# Pairing a minibinder with a strand of DsbD

The site on this target, a gammaproteobacterial protein containing the N-terminal domain of the thiol:disulfide interchange protein DsbD, mixes backbone groups, hydrophobic side chains and acidic residues. A binder must cover the greasy surface while replacing the hydrogen bonds that buried polar groups would otherwise make with water. All structures here are predictions, and effects on binding are computed from them, not measured.

Target sequence: MLLALGGMTAAGVHAQGLPGSGGGLLSQQPRFLPVDEAFSFYTSLPEQGIVVVHWTVAPDYYLYREKFAFSLSTGPASQHVPTATLPDGVAHHDEFFGDVEVYYGQVAASLQIPEIMRKGPLTLVIEYQGCSELGLCYPPQRREIELNL

Starting 92-residue minibinder: GVTIRILMEFDEERDQWVLEMRVRPDRIFDDEDELLERAERFARAAIEALKDMLGDKPVLVELVIRDEIDGREYTFVARYDPGSGEFEIEQQ

A model of the two together, with the target as the first chain:
Amino acid sequence: MLLALGGMTAAGVHAQGLPGSGGGLLSQQPRFLPVDEAFSFYTSLPEQGIVVVHWTVAPDYYLYREKFAFSLSTGPASQHVPTATLPDGVAHHDEFFGDVEVYYGQVAASLQIPEIMRKGPLTLVIEYQGCSELGLCYPPQRREIELNL
Amino acid sequence: GVTIRILMEFDEERDQWVLEMRVRPDRIFDDEDELLERAERFARAAIEALKDMLGDKPVLVELVIRDEIDGREYTFVARYDPGSGEFEIEQQ
Repeated sequence: MLLALGGMTAAGVHAQGLPGSGGGLLSQQPRFLPVDEAFSFYTSLPEQGIVVVHWTVAPDYYLYREKFAFSLSTGPASQHVPTATLPDGVAHHDEFFGDVEVYYGQVAASLQIPEIMRKGPLTLVIEYQGCSELGLCYPPQRREIELNL
Repeated sequence: GVTIRILMEFDEERDQWVLEMRVRPDRIFDDEDELLERAERFARAAIEALKDMLGDKPVLVELVIRDEIDGREYTFVARYDPGSGEFEIEQQ
């Protein structure tokens, strides 16, 4: 999908909207969803010691497989990288990151939580990054989730 | 038409946004002045389209325009200060 980027607004900077061609002011400007709407997620605890992170990826958006990262923290200076299972993605060539895999629609990561870490407060740190097919790649995202195991 | 890809990054050390732009225009530009004018329009358009995400922080734009017909690449750096409204662009 080709992206035309443009717009004219309040900073005194004049730019054209280019939705797939060099259209005039009658053309619709591309709209980029807020990052949490483009890549929404929730967690589930389907069984003891397993946490699943579920993303819903908006239409015309995608997440990079290679930009997922997970860590567990039980307190200050405590970090552990859990075993994570992700499905195969779709091959994608990207001007920024080269040959990568991406996910459209739905993707879930299954994380194994070591037994020793289930004995107290546990924070899951989730990192991800994705783009609009219209050409915007959002900054890397980082979220912290308190797990109630 | 014209293909534009933008990667947003925040440079914590310099307290500024960095936009890595890649543009594939649908025609060859005839001279250096026209190329610079179009690069400025692309950079300004990106800044305007992303203004809500960029907020009040300075913006550095690293722009590459690639001519798909002959494979030539042209690199520009633009700087925008939302506080003063100043904009600069230079071909590398």

Binder strand 1 pairs with the backbone of target Gly135 and Cys137. Strand 2 reaches target Glu95, Phe96 and Pro139, while helix 1 covers target Phe32, Leu136 and Tyr138.

Residues belong to the binder unless marked as the target's. Each mutant is made from and compared with the baseline, the best design so far, and only improvements are carried forward.

## The paired strand and its surroundings

Problem 1. On strand 1, Leu7 lies against target Phe96, Phe97 and Cys137, while Met8 contacts target Leu136 and Pro139 and shares a backbone hydrogen bond with target Cys137. Strand 2's Arg24 forms a salt bridge with target Glu95. What happens with glutamate in place of Leu7, arginine in place of Met8 and phenylalanine in place of Arg24?

Solution. Predicted binding is greatly reduced, and the binder cannot be placed reliably. Charging two hydrophobic positions and removing a salt bridge could all contribute.

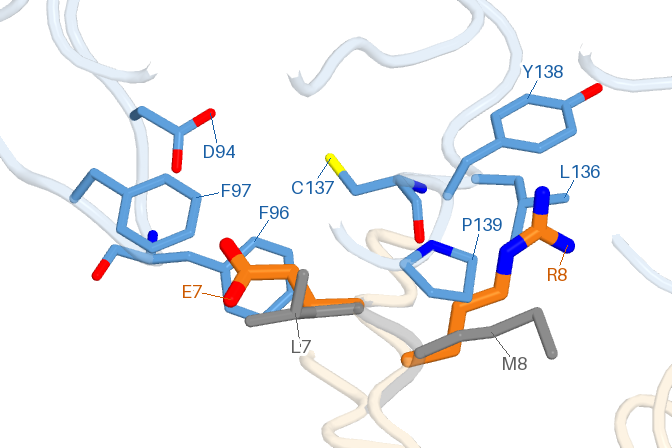
Arg8 and Glu7 are overlaid on the baseline pose near target Phe96, Leu136 and Pro139, with old side chains gray, new ones orange and target residues blue. Throughout, dashed lines are the polar contacts of just the one model drawn; the text counts only contacts that most of the models share.

Problem 2. What does glycine in place of Met8, the partner of target Leu136 and Pro139, do alone?

Solution. The modelled interface deteriorates sharply. The binder docks differently, with Gly8 only grazing target Pro139 and its backbone hydrogen bond gone. Lost packing and a more flexible strand are likely causes.

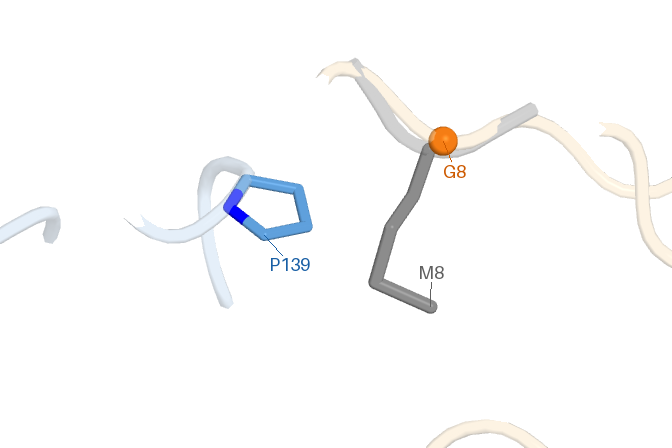
Glycine in place of Met8 appears near target Pro139, with the old binder superimposed on the new pose.

Problem 3. Ile4 on strand 1 skims target Leu134 and Gly135, Arg22 on strand 2 leans on target Phe96, and Ala46 in helix 1 has no stable target contact. How does a mutant fare with histidine in place of both Ile4 and Arg22, and methionine in place of Ala46?

Solution. Predicted binding is reduced. The histidines keep similar contacts and Met46 gains none, but the binder shifts, separating Arg5 from target Asp94 and Met53 from target Leu136. These indirect losses may explain the result.

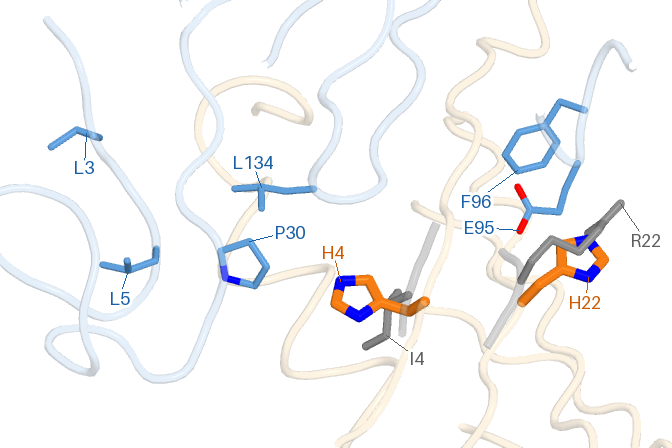
His4 and His22 are shown with target Pro30, Phe96 and Leu134.

Problem 4. Arg5 hydrogen-bonds to target Tyr62, forms a salt bridge with target Asp94 and rests on target Phe96 and Gly135. Leu7 meets target Phe96, Phe97 and Cys137, while Glu48 in helix 1 lacks a target partner. What follows from methionine in place of Arg5, isoleucine in place of Leu7 and aspartate in place of Glu48?

Solution. The modelled interface deteriorates greatly. In a different pose, Met5 takes over Leu7's former partners and Ile7 merely brushes target Pro139. Losing arginine's polar contacts may free the strand to move, though no substitution is tested alone.

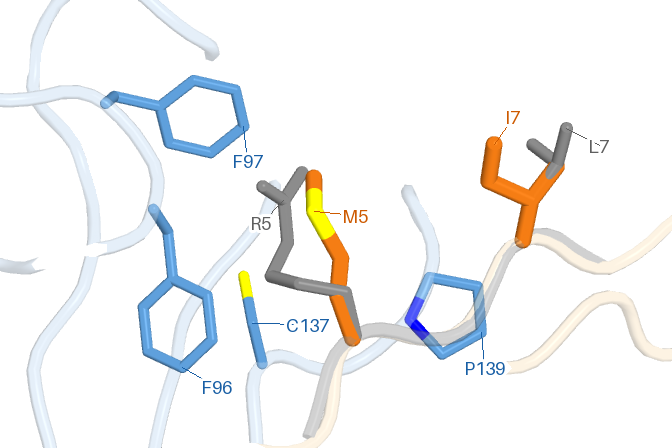
Met5 and Ile7 appear with target Phe96, Phe97, Cys137 and Pro139, the old binder overlaid on the new pose.

Problem 5. Loop residues Val2 and Asp26 and helix residue Leu54 make no lasting target contact. What comes of isoleucine in place of Val2, lysine in place of Asp26 and alanine in place of Leu54?

Solution. This mutant's predicted binding is reduced. The new residues gain no contacts, but the pose shifts, Arg5 loses its salt bridge and Met8 leaves target Leu136. Altered packing within the binder is one possible cause.

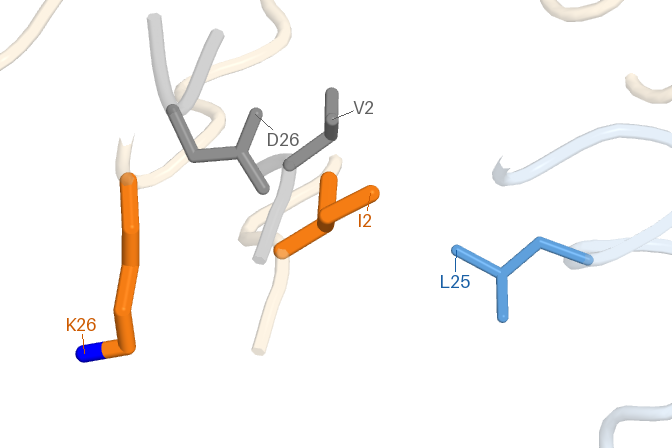
The substitutions to Ile2 and Lys26 are drawn with target Leu25.

Problem 6. Ile6 pairs through its backbone with target Gly135 and Cys137 and contacts target Leu136. What is the effect of methionine in place of Ile6?

Solution. Predicted binding is essentially unchanged. Despite a shifted pose, Met6 keeps those interactions and also reaches target Phe32. Either hydrophobic side chain seems to serve, so an added contact need not bring a gain.

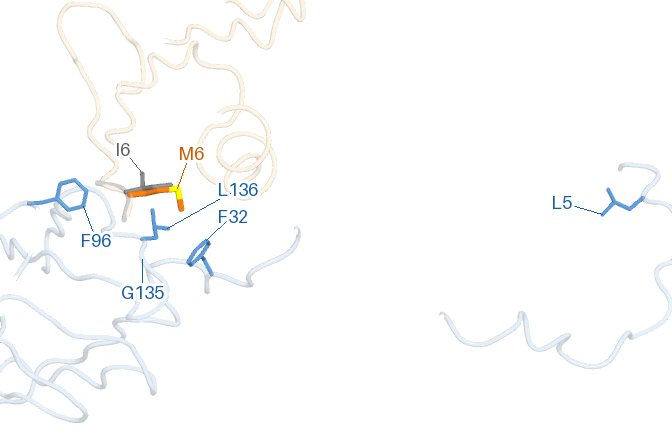
Methionine in place of Ile6 is shown with target Phe32, Gly135 and Leu136.

## The helix surface and the sheet

Problem 7. Arg41 in helix 1 has no consistent target partner. How does the interface respond to glutamate in place of Arg41?

Solution. The modelled interface improves, and this mutant becomes the baseline. The pose shifts, but Glu41 also lacks a partner, so its contacts do not explain the gain.

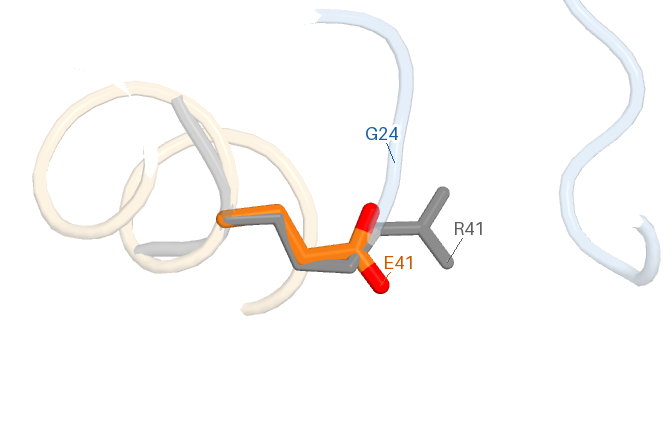
Glutamate in place of Arg41 appears with target Gly24, the old binder aligned to the new pose.

Problem 8. Met8 covers target Leu136 and Pro139, Glu20 on strand 2 grazes target Phe96, and Asp26 holds no target contact. What happens with leucine in place of both Met8 and Glu20, and glycine in place of Asp26?

Solution. Predicted binding is reduced. Leu8 keeps the backbone bond and target Pro139 but misses target Leu136, while contacts at positions 20 and 26 stay as before. As the binder shifts, Trp17 leaves target Pro139 and Arg5 gains a salt bridge with target Glu95. The lost packing may outweigh that addition.

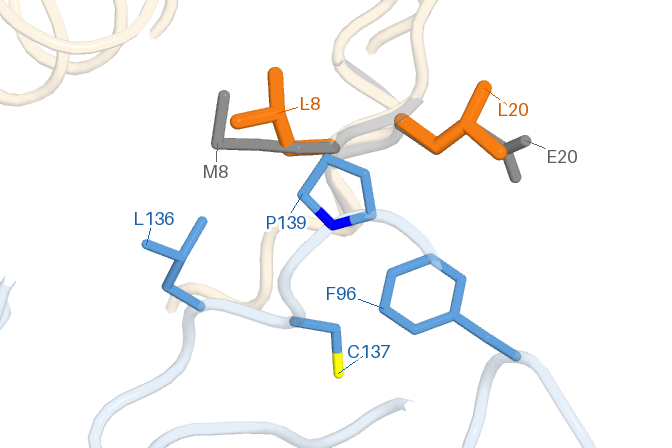
Leu8 and Leu20 are drawn with target Phe96, Leu136, Cys137 and Pro139.

Problem 9. Glu20 only skims target Phe96. What does arginine in place of Glu20 do?

Solution. The modelled interface holds about steady. Arg20 touches that ring just as lightly, suggesting that charge here matters little.

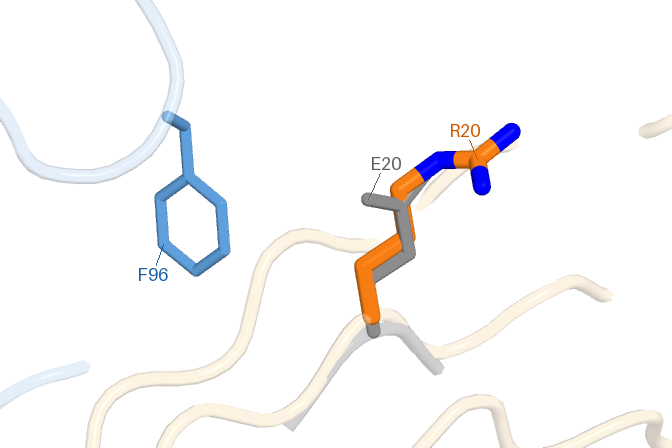
Arginine in place of Glu20 is shown beside target Phe96.

Problem 10. Ile4 now rests on target Leu26, Leu7 on target Phe96, Phe97 and Cys137, and Met8 on target Leu136 and Pro139. What results from phenylalanine in place of Ile4, asparagine in place of Leu7 and glutamine in place of Met8?

Solution. Predicted binding is sharply reduced, and no dependable pose emerges. Polar amides probably suit this hydrophobic patch poorly, although the bulkier Phe4 may contribute.

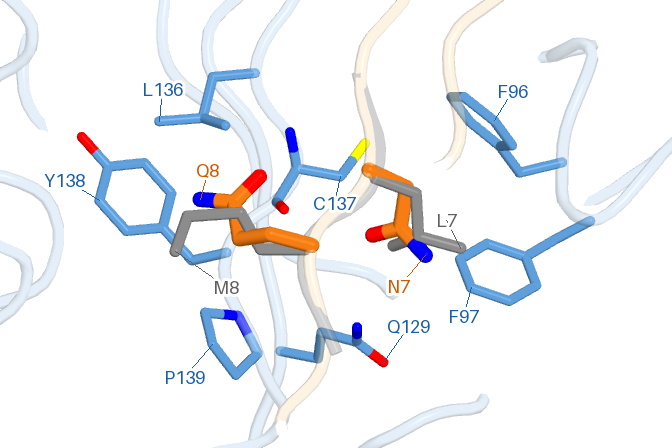
Gln8 and Asn7 are overlaid on the baseline pose near target Phe96, Phe97, Leu136 and Pro139.

## Helix 1 and the start of strand 1

Problem 11. Ile4 contacts target Leu26, while helix residues Glu41 and Ala49 have no regular target partners. How does a mutant fare with arginine in place of both Ile4 and Glu41, and glutamine in place of Ala49?

Solution. Predicted binding is improved, making this the baseline, with position 41 back to its original residue. In the shifted pose, Gln49 hydrogen-bonds to the backbone of target Pro30 and lies against target Phe32. Arg4 brushes target Phe32, Leu134 and Gly135, and Arg41 has no partner. Glutamine's reach and amide group plausibly help, but its effect is not isolated.

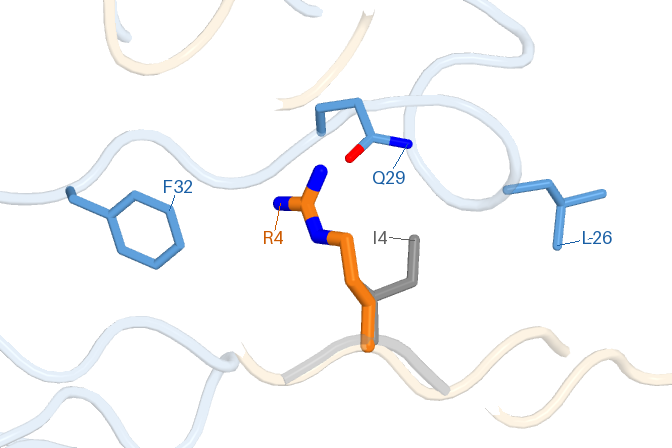
Arginine in place of Ile4 appears with target Leu26, Gln29 and Phe32.

Problem 12. Ala45, a helical turn from Gln49, makes no stable target contact. What about isoleucine in place of Ala45?

Solution. Predicted binding is roughly unchanged. Ile45 reaches target Gln29, but hydrophobic contact with a polar loop residue may be worth little.

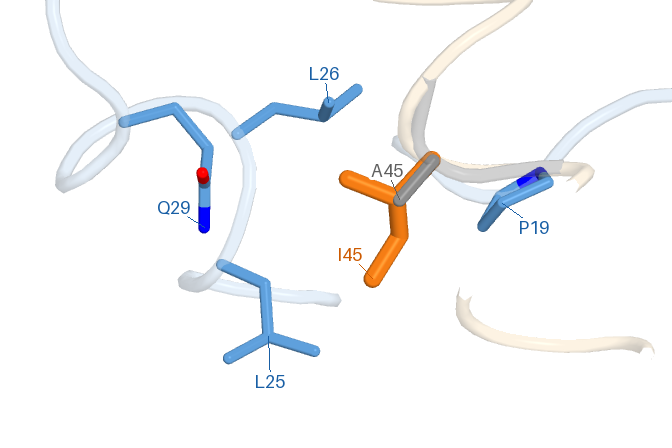
Isoleucine in place of Ala45 is shown with target Leu25, Leu26 and Gln29, the old binder superimposed on the new pose.

Problem 13. Asp26, Arg41 and Glu48 all lack lasting target contacts. What follows from lysine in place of Asp26, glutamate in place of Arg41 and serine in place of Glu48?

Solution. The modelled interface stays much the same, and none of the new residues engages the target. Glu41's earlier benefit may depend on context or be offset here.

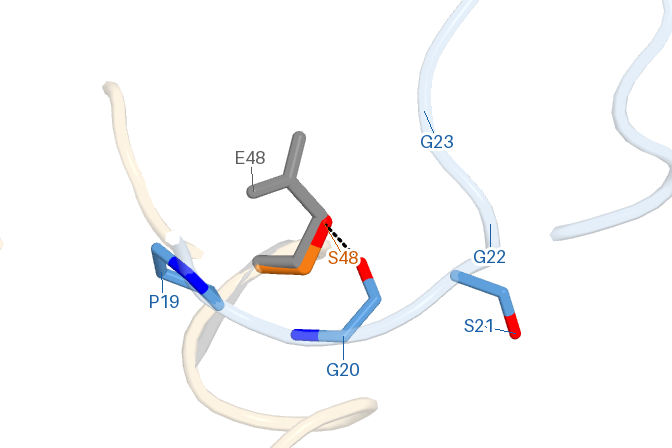
Serine in place of Glu48 appears with target Pro19 through Gly23, the old binder overlaid on the new pose.

Problem 14. Arg4 lightly touches target Phe32, Leu134 and Gly135, Met8 covers target Leu136 and Pro139, and Gly71 on strand 4 has no target partner. What happens with isoleucine in place of Arg4, alanine in place of Met8 and aspartate in place of Gly71?

Solution. The modelled interface deteriorates. Ala8 keeps the backbone bond and target Pro139 but loses target Leu136, and the shifted binder's Met53 leaves target Leu136 and Tyr138. Ile4 makes only glancing contacts and Asp71 no steady ones. Thinner hydrophobic packing is a likely cause, though any of the substitutions could contribute.

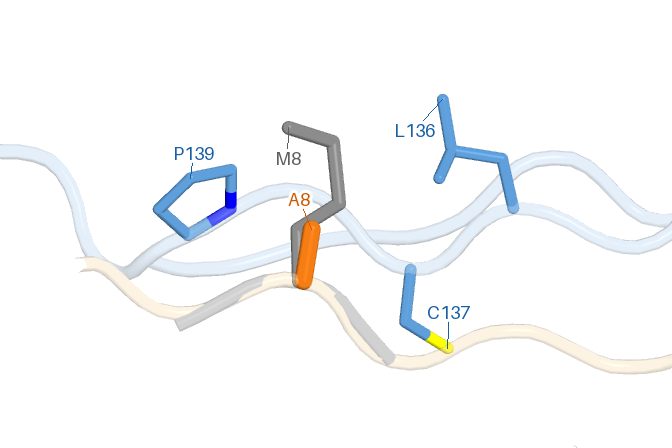
Alanine in place of Met8 is drawn with target Leu136, Cys137 and Pro139, the old binder aligned to the new pose.

Problem 15. Arg4 grazes target Phe32, Leu134 and Gly135, Gln49 engages target Pro30 and Phe32, and Gln91 on strand 5 has no target partner. What comes of isoleucine in place of Arg4, alanine in place of Gln49 and arginine in place of Gln91?

Solution. Predicted binding is reduced. The pose shifts, Ala49 loses both partners, Ile4 skims only target Leu134 and Gly135, and Arg91 adds no contact. This supports a role for Gln49, Arg4 or both, without separating them.

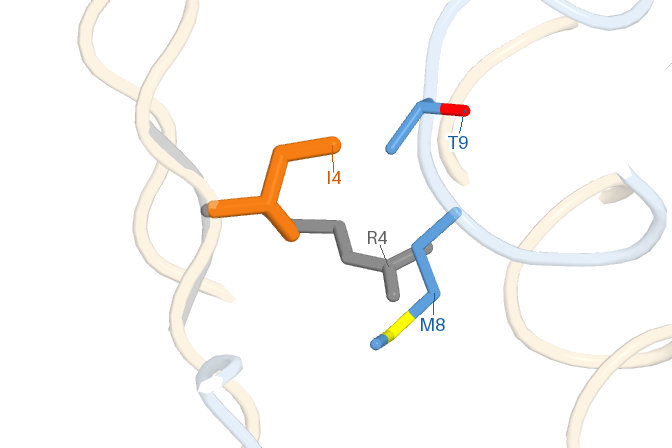
Isoleucine in place of Arg4 appears with target Met8 and Thr9, the old binder superimposed on the new pose.

## The whole interface

The best design is the mutant from Problem 11, which differs from the start by arginine in place of Ile4 and glutamine in place of Ala49. Its interface is modelled with confidence, and its predicted binding is greatly improved over the start.

Final sequence: GVTRRILMEFDEERDQWVLEMRVRPDRIFDDEDELLERAERFARAAIEQLKDMLGDKPVLVELVIRDEIDGREYTFVARYDPGSGEFEIEQQ

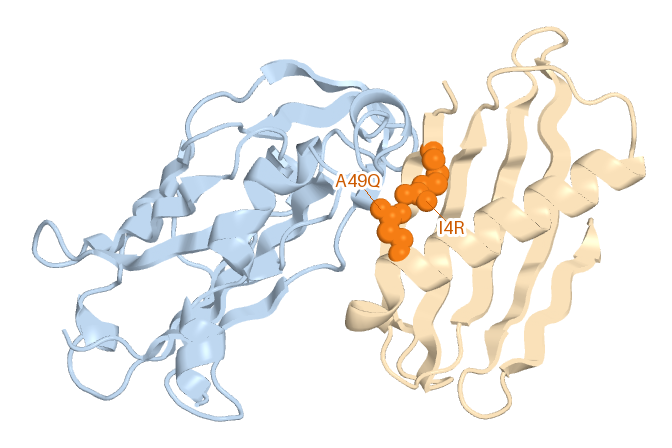
The final complex shows the target in pale blue and the binder in pale orange, with the substituted Arg4 and Gln49 as orange spheres.

The predictions favor a strand whose backbone pairs with target Gly135 and Cys137, carrying Arg5 for target Tyr62 and Asp94, then three hydrophobic side chains. Position 6 accepts isoleucine or methionine, Leu7 fits target Phe96 and Phe97, and Met8 spans target Leu136 and Pro139.

Around that strand, the favored design keeps Trp17 on target Pro139, Arg22 on target Phe96 and Arg24 paired with target Glu95. Hydrophobic Leu50 and Met53 cover target Leu136, and Gln49, favored in combination with Arg4, offers an amide to the backbone of target Pro30.

The models argue against glycine at position 8 and, from combined substitutions only, against shortening Met8, putting polar or charged residues at positions 7 and 8, or giving up Arg5. Even substitutions outside the contact surface deserve care, since they can shift the predicted pose.